The target is an exonuclease domain-containing protein from Rhodobacterales.

Target sequence: MIQPVFIDFEASSLSPVSWPIEAGLAWLDERKVVVESRLIRPRPEWPEDDWNPASEEVHGISRSDLDDAATADDVASWLWETVAGRQLVSDAPEFDQRWLDRLLDRSGPQIDDFDRVVWQAFSDCGEVKAGRLHRVYEKRMNRPIRHRAGDDAACLCHAWLAGVGK

Starting minibinder sequence: SRRRAKIMIILIFFEVLSELTENLPEKTKKKVVPDGGEVQMDVVETALKVAQTEEEVRKIEEELKKFIREKINKLIEEVKEELQ

Predicted structure:
Amino acid sequence: MIQPVFIDFEASSLSPVSWPIEAGLAWLDERKVVVESRLIRPRPEWPEDDWNPASEEVHGISRSDLDDAATADDVASWLWETVAGRQLVSDAPEFDQRWLDRLLDRSGPQIDDFDRVVWQAFSDCGEVKAGRLHRVYEKRMNRPIRHRAGDDAACLCHAWLAGVGK
Amino acid sequence: SRRRAKIMIILIFFEVLSELTENLPEKTKKKVVPDGGEVQMDVVETALKVAQTEEEVRKIEEELKKFIREKINKLIEEVKEELQ
Repeated sequence: MIQPVFIDFEASSLSPVSWPIEAGLAWLDERKVVVESRLIRPRPEWPEDDWNPASEEVHGISRSDLDDAATADDVASWLWETVAGRQLVSDAPEFDQRWLDRLLDRSGPQIDDFDRVVWQAFSDCGEVKAGRLHRVYEKRMNRPIRHRAGDDAACLCHAWLAGVGK
Repeated sequence: SRRRAKIMIILIFFEVLSELTENLPEKTKKKVVPDGGEVQMDVVETALKVAQTEEEVRKIEEELKKFIREKINKLIEEVKEELQ
């Protein structure tokens, strides 16, 4: 597995019953970071009262922004086709897995932990200081967090590219 | 934010890992550094229980470095025993 797809979600809240409101995917096409994202019209059975204003203050997506978004089924189809069987990677897989499964309305493919994936990919030469791992985390620290799923997935992909190098 | 605190903890981990591994024999270093990934994840999980912002991480930085040194030194000793 050599081409990960980085995934991030925004959600109604951080509660156990939270549901996804935005999905973001990022990956490398050769050396270019490609980003795609979709707002998600909630499924009717998702609890409306889980909409948390504190989460809204973070991501800036209003509840009404979702009324004209693509249906959850259309977003699930887009995600499935775009990922195309590649490895999914996130920096918070325990949360993103829950939201992925709710979007797909079934158990989705396993989302692997970003830190584990980069250590496995970039630690084999034993270098620390001027090494690939250090470049990954320097890049993450230097990029602003935008709290939108596409931009945050893109941050992970840019960090991955820094680890890959020239 | 909690993401930035996590990244700051990881960068501190790399600083200590570099200090403790730079003078190890190459064979030992090539075993220790990859195995450090699980140690790093344990350190991050533990540290985030008590520091969830960059400011909070800065306040505990010296205590955090001491904790990291203990974990990495334990890993180094385990690797040396495996290579005997």

All structures and binding effects described here come from computation, and none has been measured.

The first round tests Arg4Ile, and predicted binding is essentially unchanged. In the binder's first helix, Arg4 hydrogen-bonds to the backbone of target Met141 and rests against target Ile145. Isoleucine keeps only the Ile145 contact, which suggests that the hydrogen bond is dispensable. The starting design remains the parent sequence, on which mutations are made until a variant outranks it.

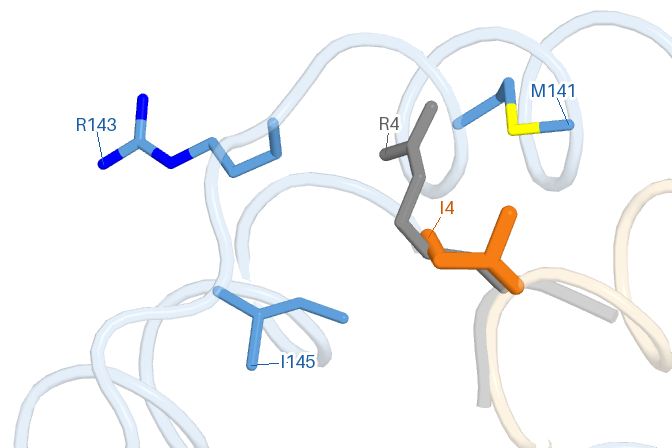
Arg4Ile is shown near target Met141, Arg143 and Ile145, with the old side chain gray, the new one orange and target residues blue. In every panel, a dashed line is a polar contact in that particular model; some don't hold up in repeat predictions, and the text doesn't count them.

Lys29Asn, in the binder's second helix, ranks lower and is discarded. Lysine lies against Gly126 in a target loop, which the shorter asparagine hardly reaches. Farther away, binder Arg3 loses its salt bridges to target Asp8 and Asp152, so the cost may involve a wider shift in how the binder sits.

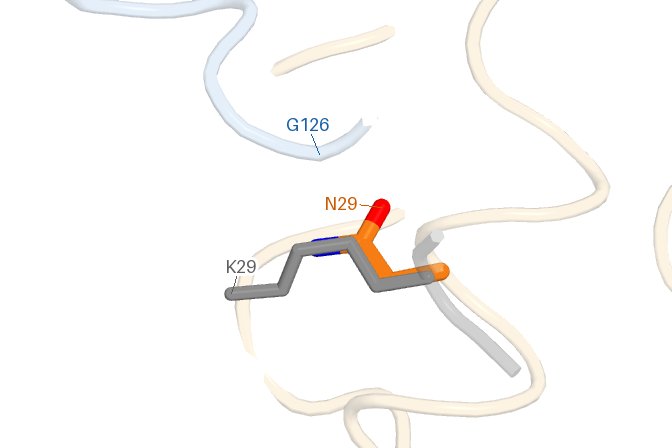
Lys29Asn is shown beside target Gly126, with the old binder laid onto the new pose.

Ser18Arg makes a poorer predicted binder and is not kept. The small serine in the first helix fits against target Val128, whereas arginine finds no lasting contact. Its positive charge may be unwelcome so near target Lys129.

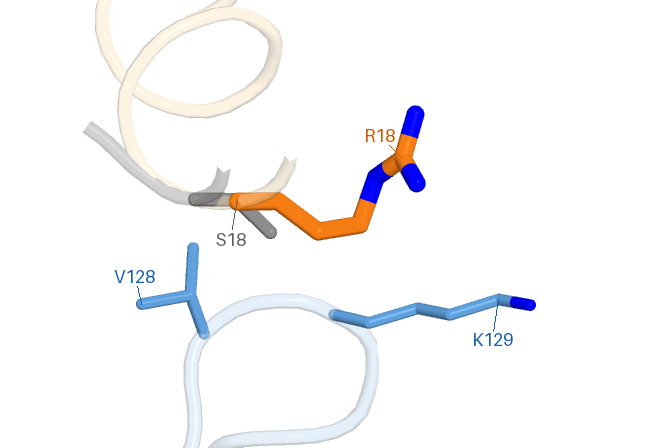
Ser18Arg is shown with target Val128 and Lys129.

Pro34Gln scores about level with the parent sequence, which is retained. In the second helix, proline's contact with target Ser123 gives way to hydrogen bonds from the binder backbone at positions 33 and 34 to target Trp119. Binder Gln40 loses its own hydrogen bond to that tryptophan, and the gains and losses may cancel.

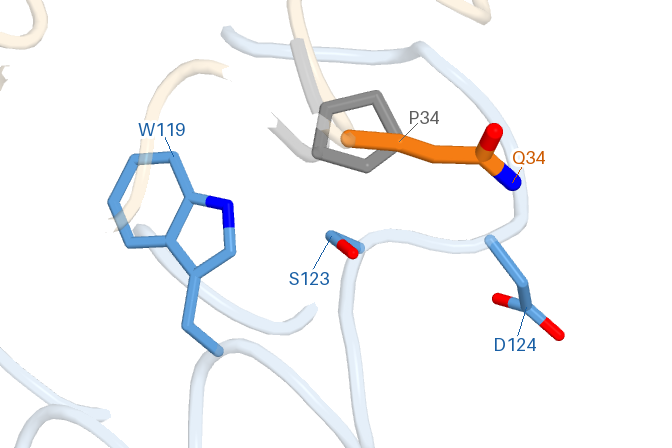
Pro34Gln is shown with target Trp119, Ser123 and Asp124.

With Ile10Met, predicted binding is reduced. Both side chains reach from the first helix to target Tyr137, but the variant loses other contacts, including the salt bridge from binder Glu38 to target Arg116. The branched isoleucine, which stays, may seat the helix better than flexible methionine does.

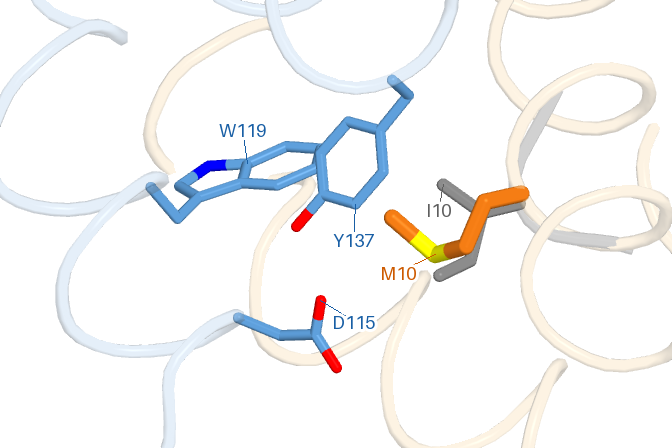
Ile10Met is shown with target Asp115, Trp119 and Tyr137.

Gly36Val leaves predicted binding about the same and is not adopted. Valine gives the second helix a nonpolar contact with target Trp119, which glycine only grazes. The gain is perhaps offset as binder Lys29 and Pro34 lose touch with target Gly126 and Ser123.

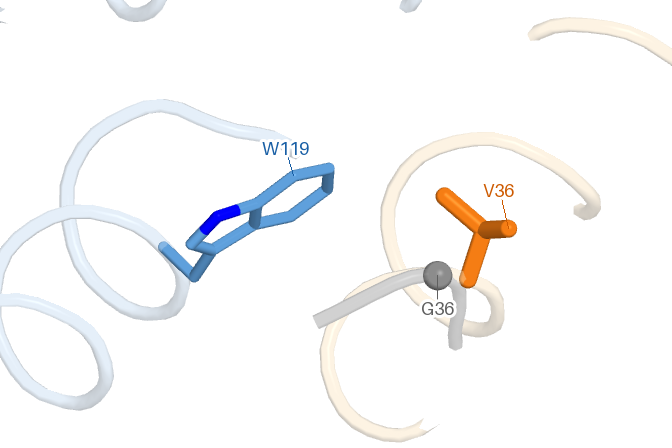
Gly36Val is shown beside target Trp119.

Ser18Asp ranks higher and becomes the parent sequence. Aspartate preserves serine's contact with target Val128, and also meets target Lys129 and hydrogen-bonds to its backbone. Binder Phe14 gains a contact with target His134. Taken with the arginine result, this suggests that a short, negatively charged side chain suits the lysine-bearing loop.

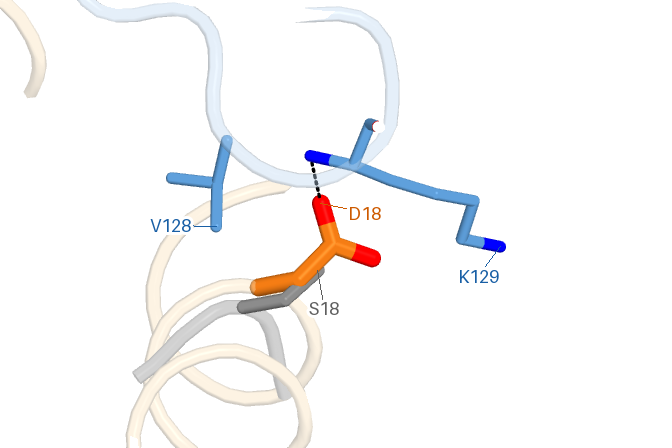
Ser18Asp is shown with target Val128 and Lys129.

Gln40Arg scores below this new parent sequence and is dropped. Glutamine, in the second helix, lies against target Trp119. Arginine keeps that contact and adds a hydrogen bond to the backbone of target Asp115. However, binder Met41 loses its contact with Asp115, and binder Lys6 approaches the like-charged target Arg140. The added bond apparently does not pay for the rearrangement.

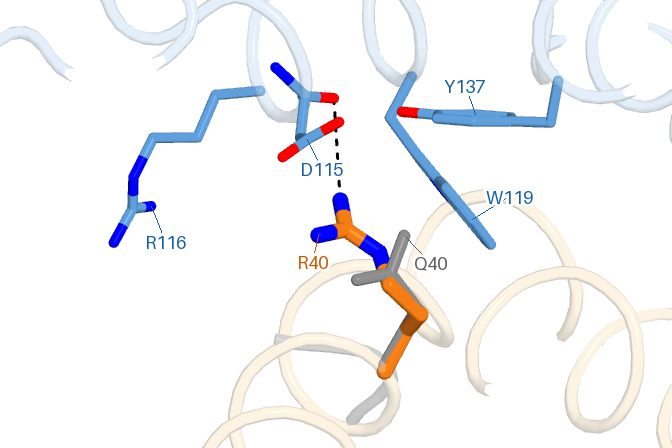
Gln40Arg is shown with target Asp115, Arg116, Trp119 and Tyr137.

Predicted binding is improved by Glu45Lys, which is carried forward alongside Asp18. Neither residue at this second-helix position touches the target consistently. Binder Gln40 recovers a hydrogen bond to target Trp119 that was lost with Ser18Asp, while binder Lys6 moves close to target Arg140, so the contacts offer no clear explanation. A longer-range electrostatic effect of the charge reversal is possible.

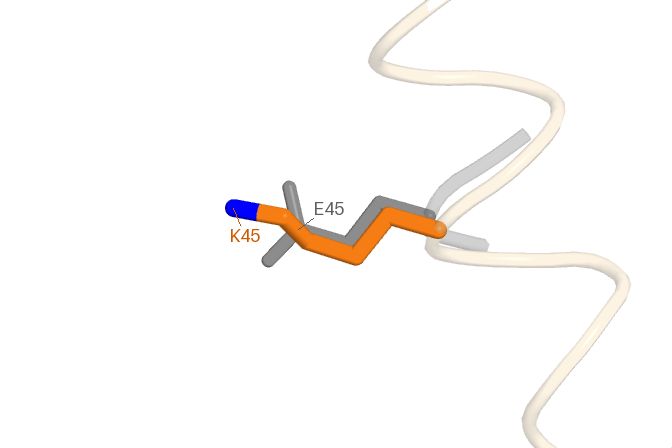
Glu45Lys is shown with no target residue close enough to be drawn.

The next round combines Met8Phe+Glu15Asp, both in the first helix, and yields a better predicted binder. Phenylalanine takes over methionine's contact with target Met141, offering it a flat nonpolar face. Aspartate forms a salt bridge with target Lys129, which the longer glutamate scarcely contacted. Neither mutation is tested alone, so the credit cannot be divided, and both enter the parent sequence.

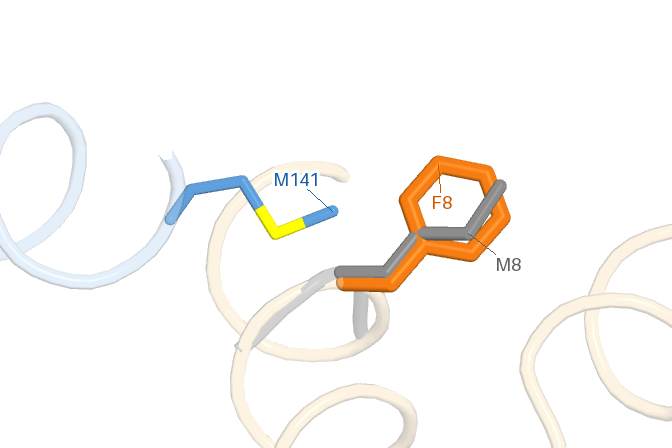
Met8Phe is shown beside target Met141.

Lys30Trp ranks lower, and lysine stays. In the second helix, lysine leans on target Cys125, whereas tryptophan hydrogen-bonds to that residue's backbone. Other contacts are unchanged, so the cause is uncertain, though a bulky ring may fit this loop less well than a flexible, charged chain.

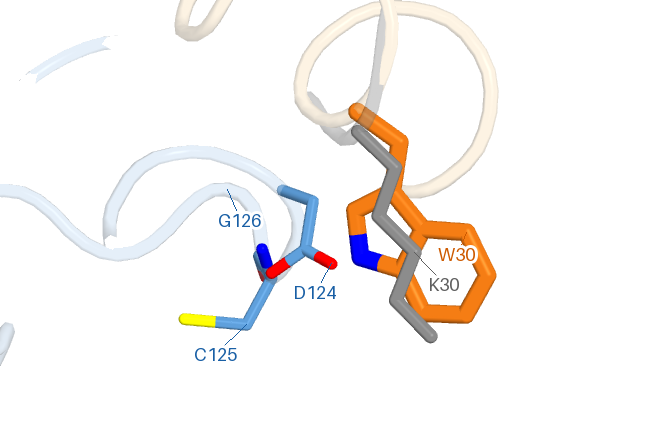
Lys30Trp is shown with target Asp124, Cys125 and Gly126.

Asp18Ser+Pro34Arg reduces predicted binding and is set aside. Serine still touches target Val128 and Lys129, but carries no charge. Arginine trades proline's contact with target Ser123 for a salt bridge to target Asp124 and a hydrogen bond from its own backbone to target Trp119, while binder Val33 parts from Val128. Undoing the earlier gain at position 18 is a plausible cause, although the arginine's effect is not isolated.

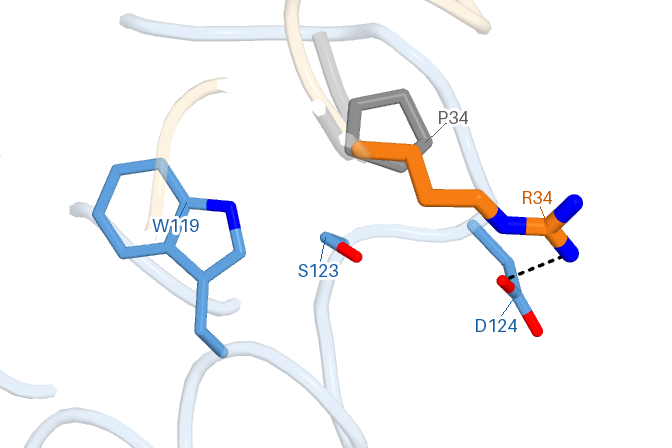
Pro34Arg is shown with target Trp119, Ser123 and Asp124.

Phe14Leu scores far below the parent sequence and is rejected. Phenylalanine projects from the first helix into a pocket lined by target Trp119, Val128, Leu133, His134 and Tyr137. With leucine, the binder cannot be placed reliably, so its contacts are unknown. The smaller aliphatic side chain probably cannot fill the space occupied by the ring.

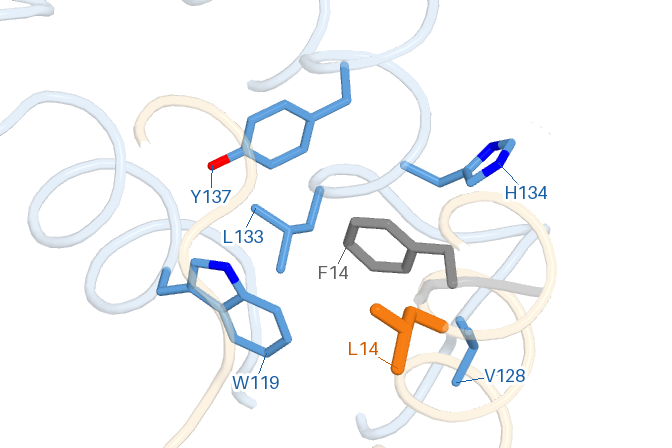
Phe14Leu is shown among target Trp119, Val128, Leu133, His134 and Tyr137, with the variant laid onto the earlier design's pose.

Phe14Tyr is a much poorer predicted binder, so phenylalanine again stays. Tyrosine occupies the same pocket but loses contact with target Val128, and the salt bridge from binder Asp15 to target Lys129 disappears. Since the only chemical difference is a hydroxyl group, the pocket seems intolerant of added polarity or length at the ring's tip.

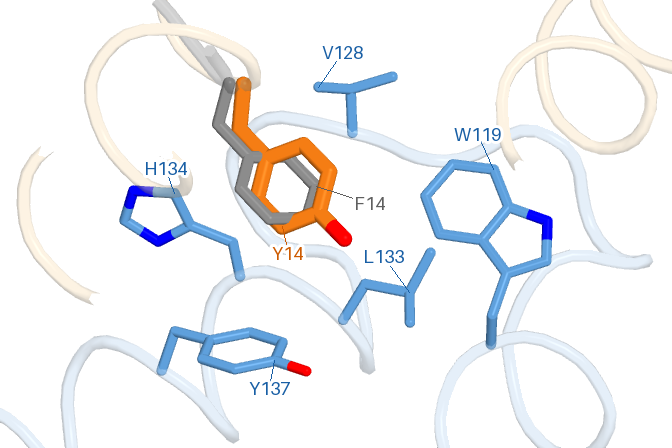
Phe14Tyr is shown among target Trp119, Val128, Leu133, His134 and Tyr137.

With Asp18Met, predicted binding is greatly reduced, and aspartate is retained. Methionine touches target Val128 and Lys129 just as aspartate does, but binder Asp15 loses its salt bridge to Lys129 and binder Lys30 leaves target Cys125. Serine, arginine and methionine all fare less well here, which suggests that negative charge matters more than contact alone.

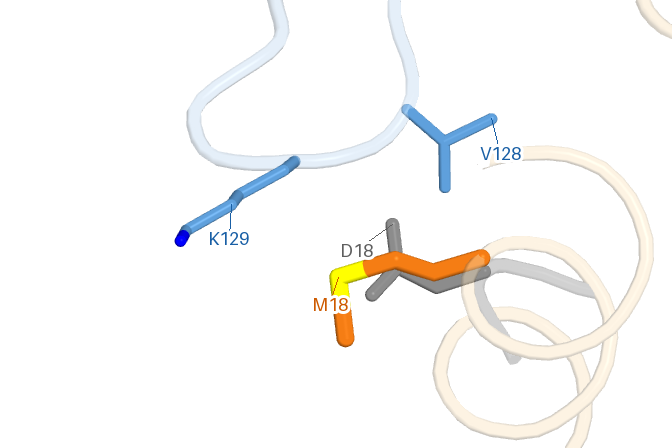
Asp18Met is shown with target Val128 and Lys129.

The best design overall carries Met8Phe+Glu15Asp+Ser18Asp+Glu45Lys. It ranks far higher than the starting design, and its interface is predicted with confidence.

Final sequence: SRRRAKIFIILIFFDVLDELTENLPEKTKKKVVPDGGEVQMDVVKTALKVAQTEEEVRKIEEELKKFIREKINKLIEEVKEELQ

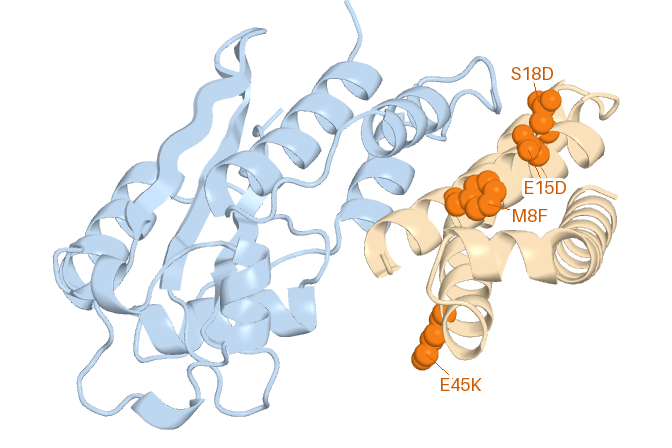
The final complex is shown with the target pale blue, the binder pale orange and the side chains that differ from the start as orange spheres.

The predictions favor a binder anchored by its first helix, with Phe14 in the target pocket bounded by Trp119, Val128, Leu133, His134 and Tyr137. Beside this anchor they favor aspartate at binder position 18, facing target Lys129. Binder Asp15, which forms a salt bridge with that lysine, and Phe8, which meets target Met141, are supported as a pair. Isoleucine is preferred to methionine at binder position 10, against target Tyr137. Binder Arg3 and Lys6 pair with target aspartates in the model, although neither position is tested.

In the second helix, the predictions favor keeping Lys29 and Lys30 near the target's Cys125–Gly126 loop and Gln40 against target Trp119, with lysine rather than glutamate at position 45, outside the direct interface. Binder positions 4, 34 and 36 accept the single mutations tried without benefit, and a new hydrogen bond or salt bridge does not by itself ensure better predicted binding. The changes most strongly disfavored are leucine or tyrosine in place of binder Phe14 and uncharged methionine in place of binder Asp18.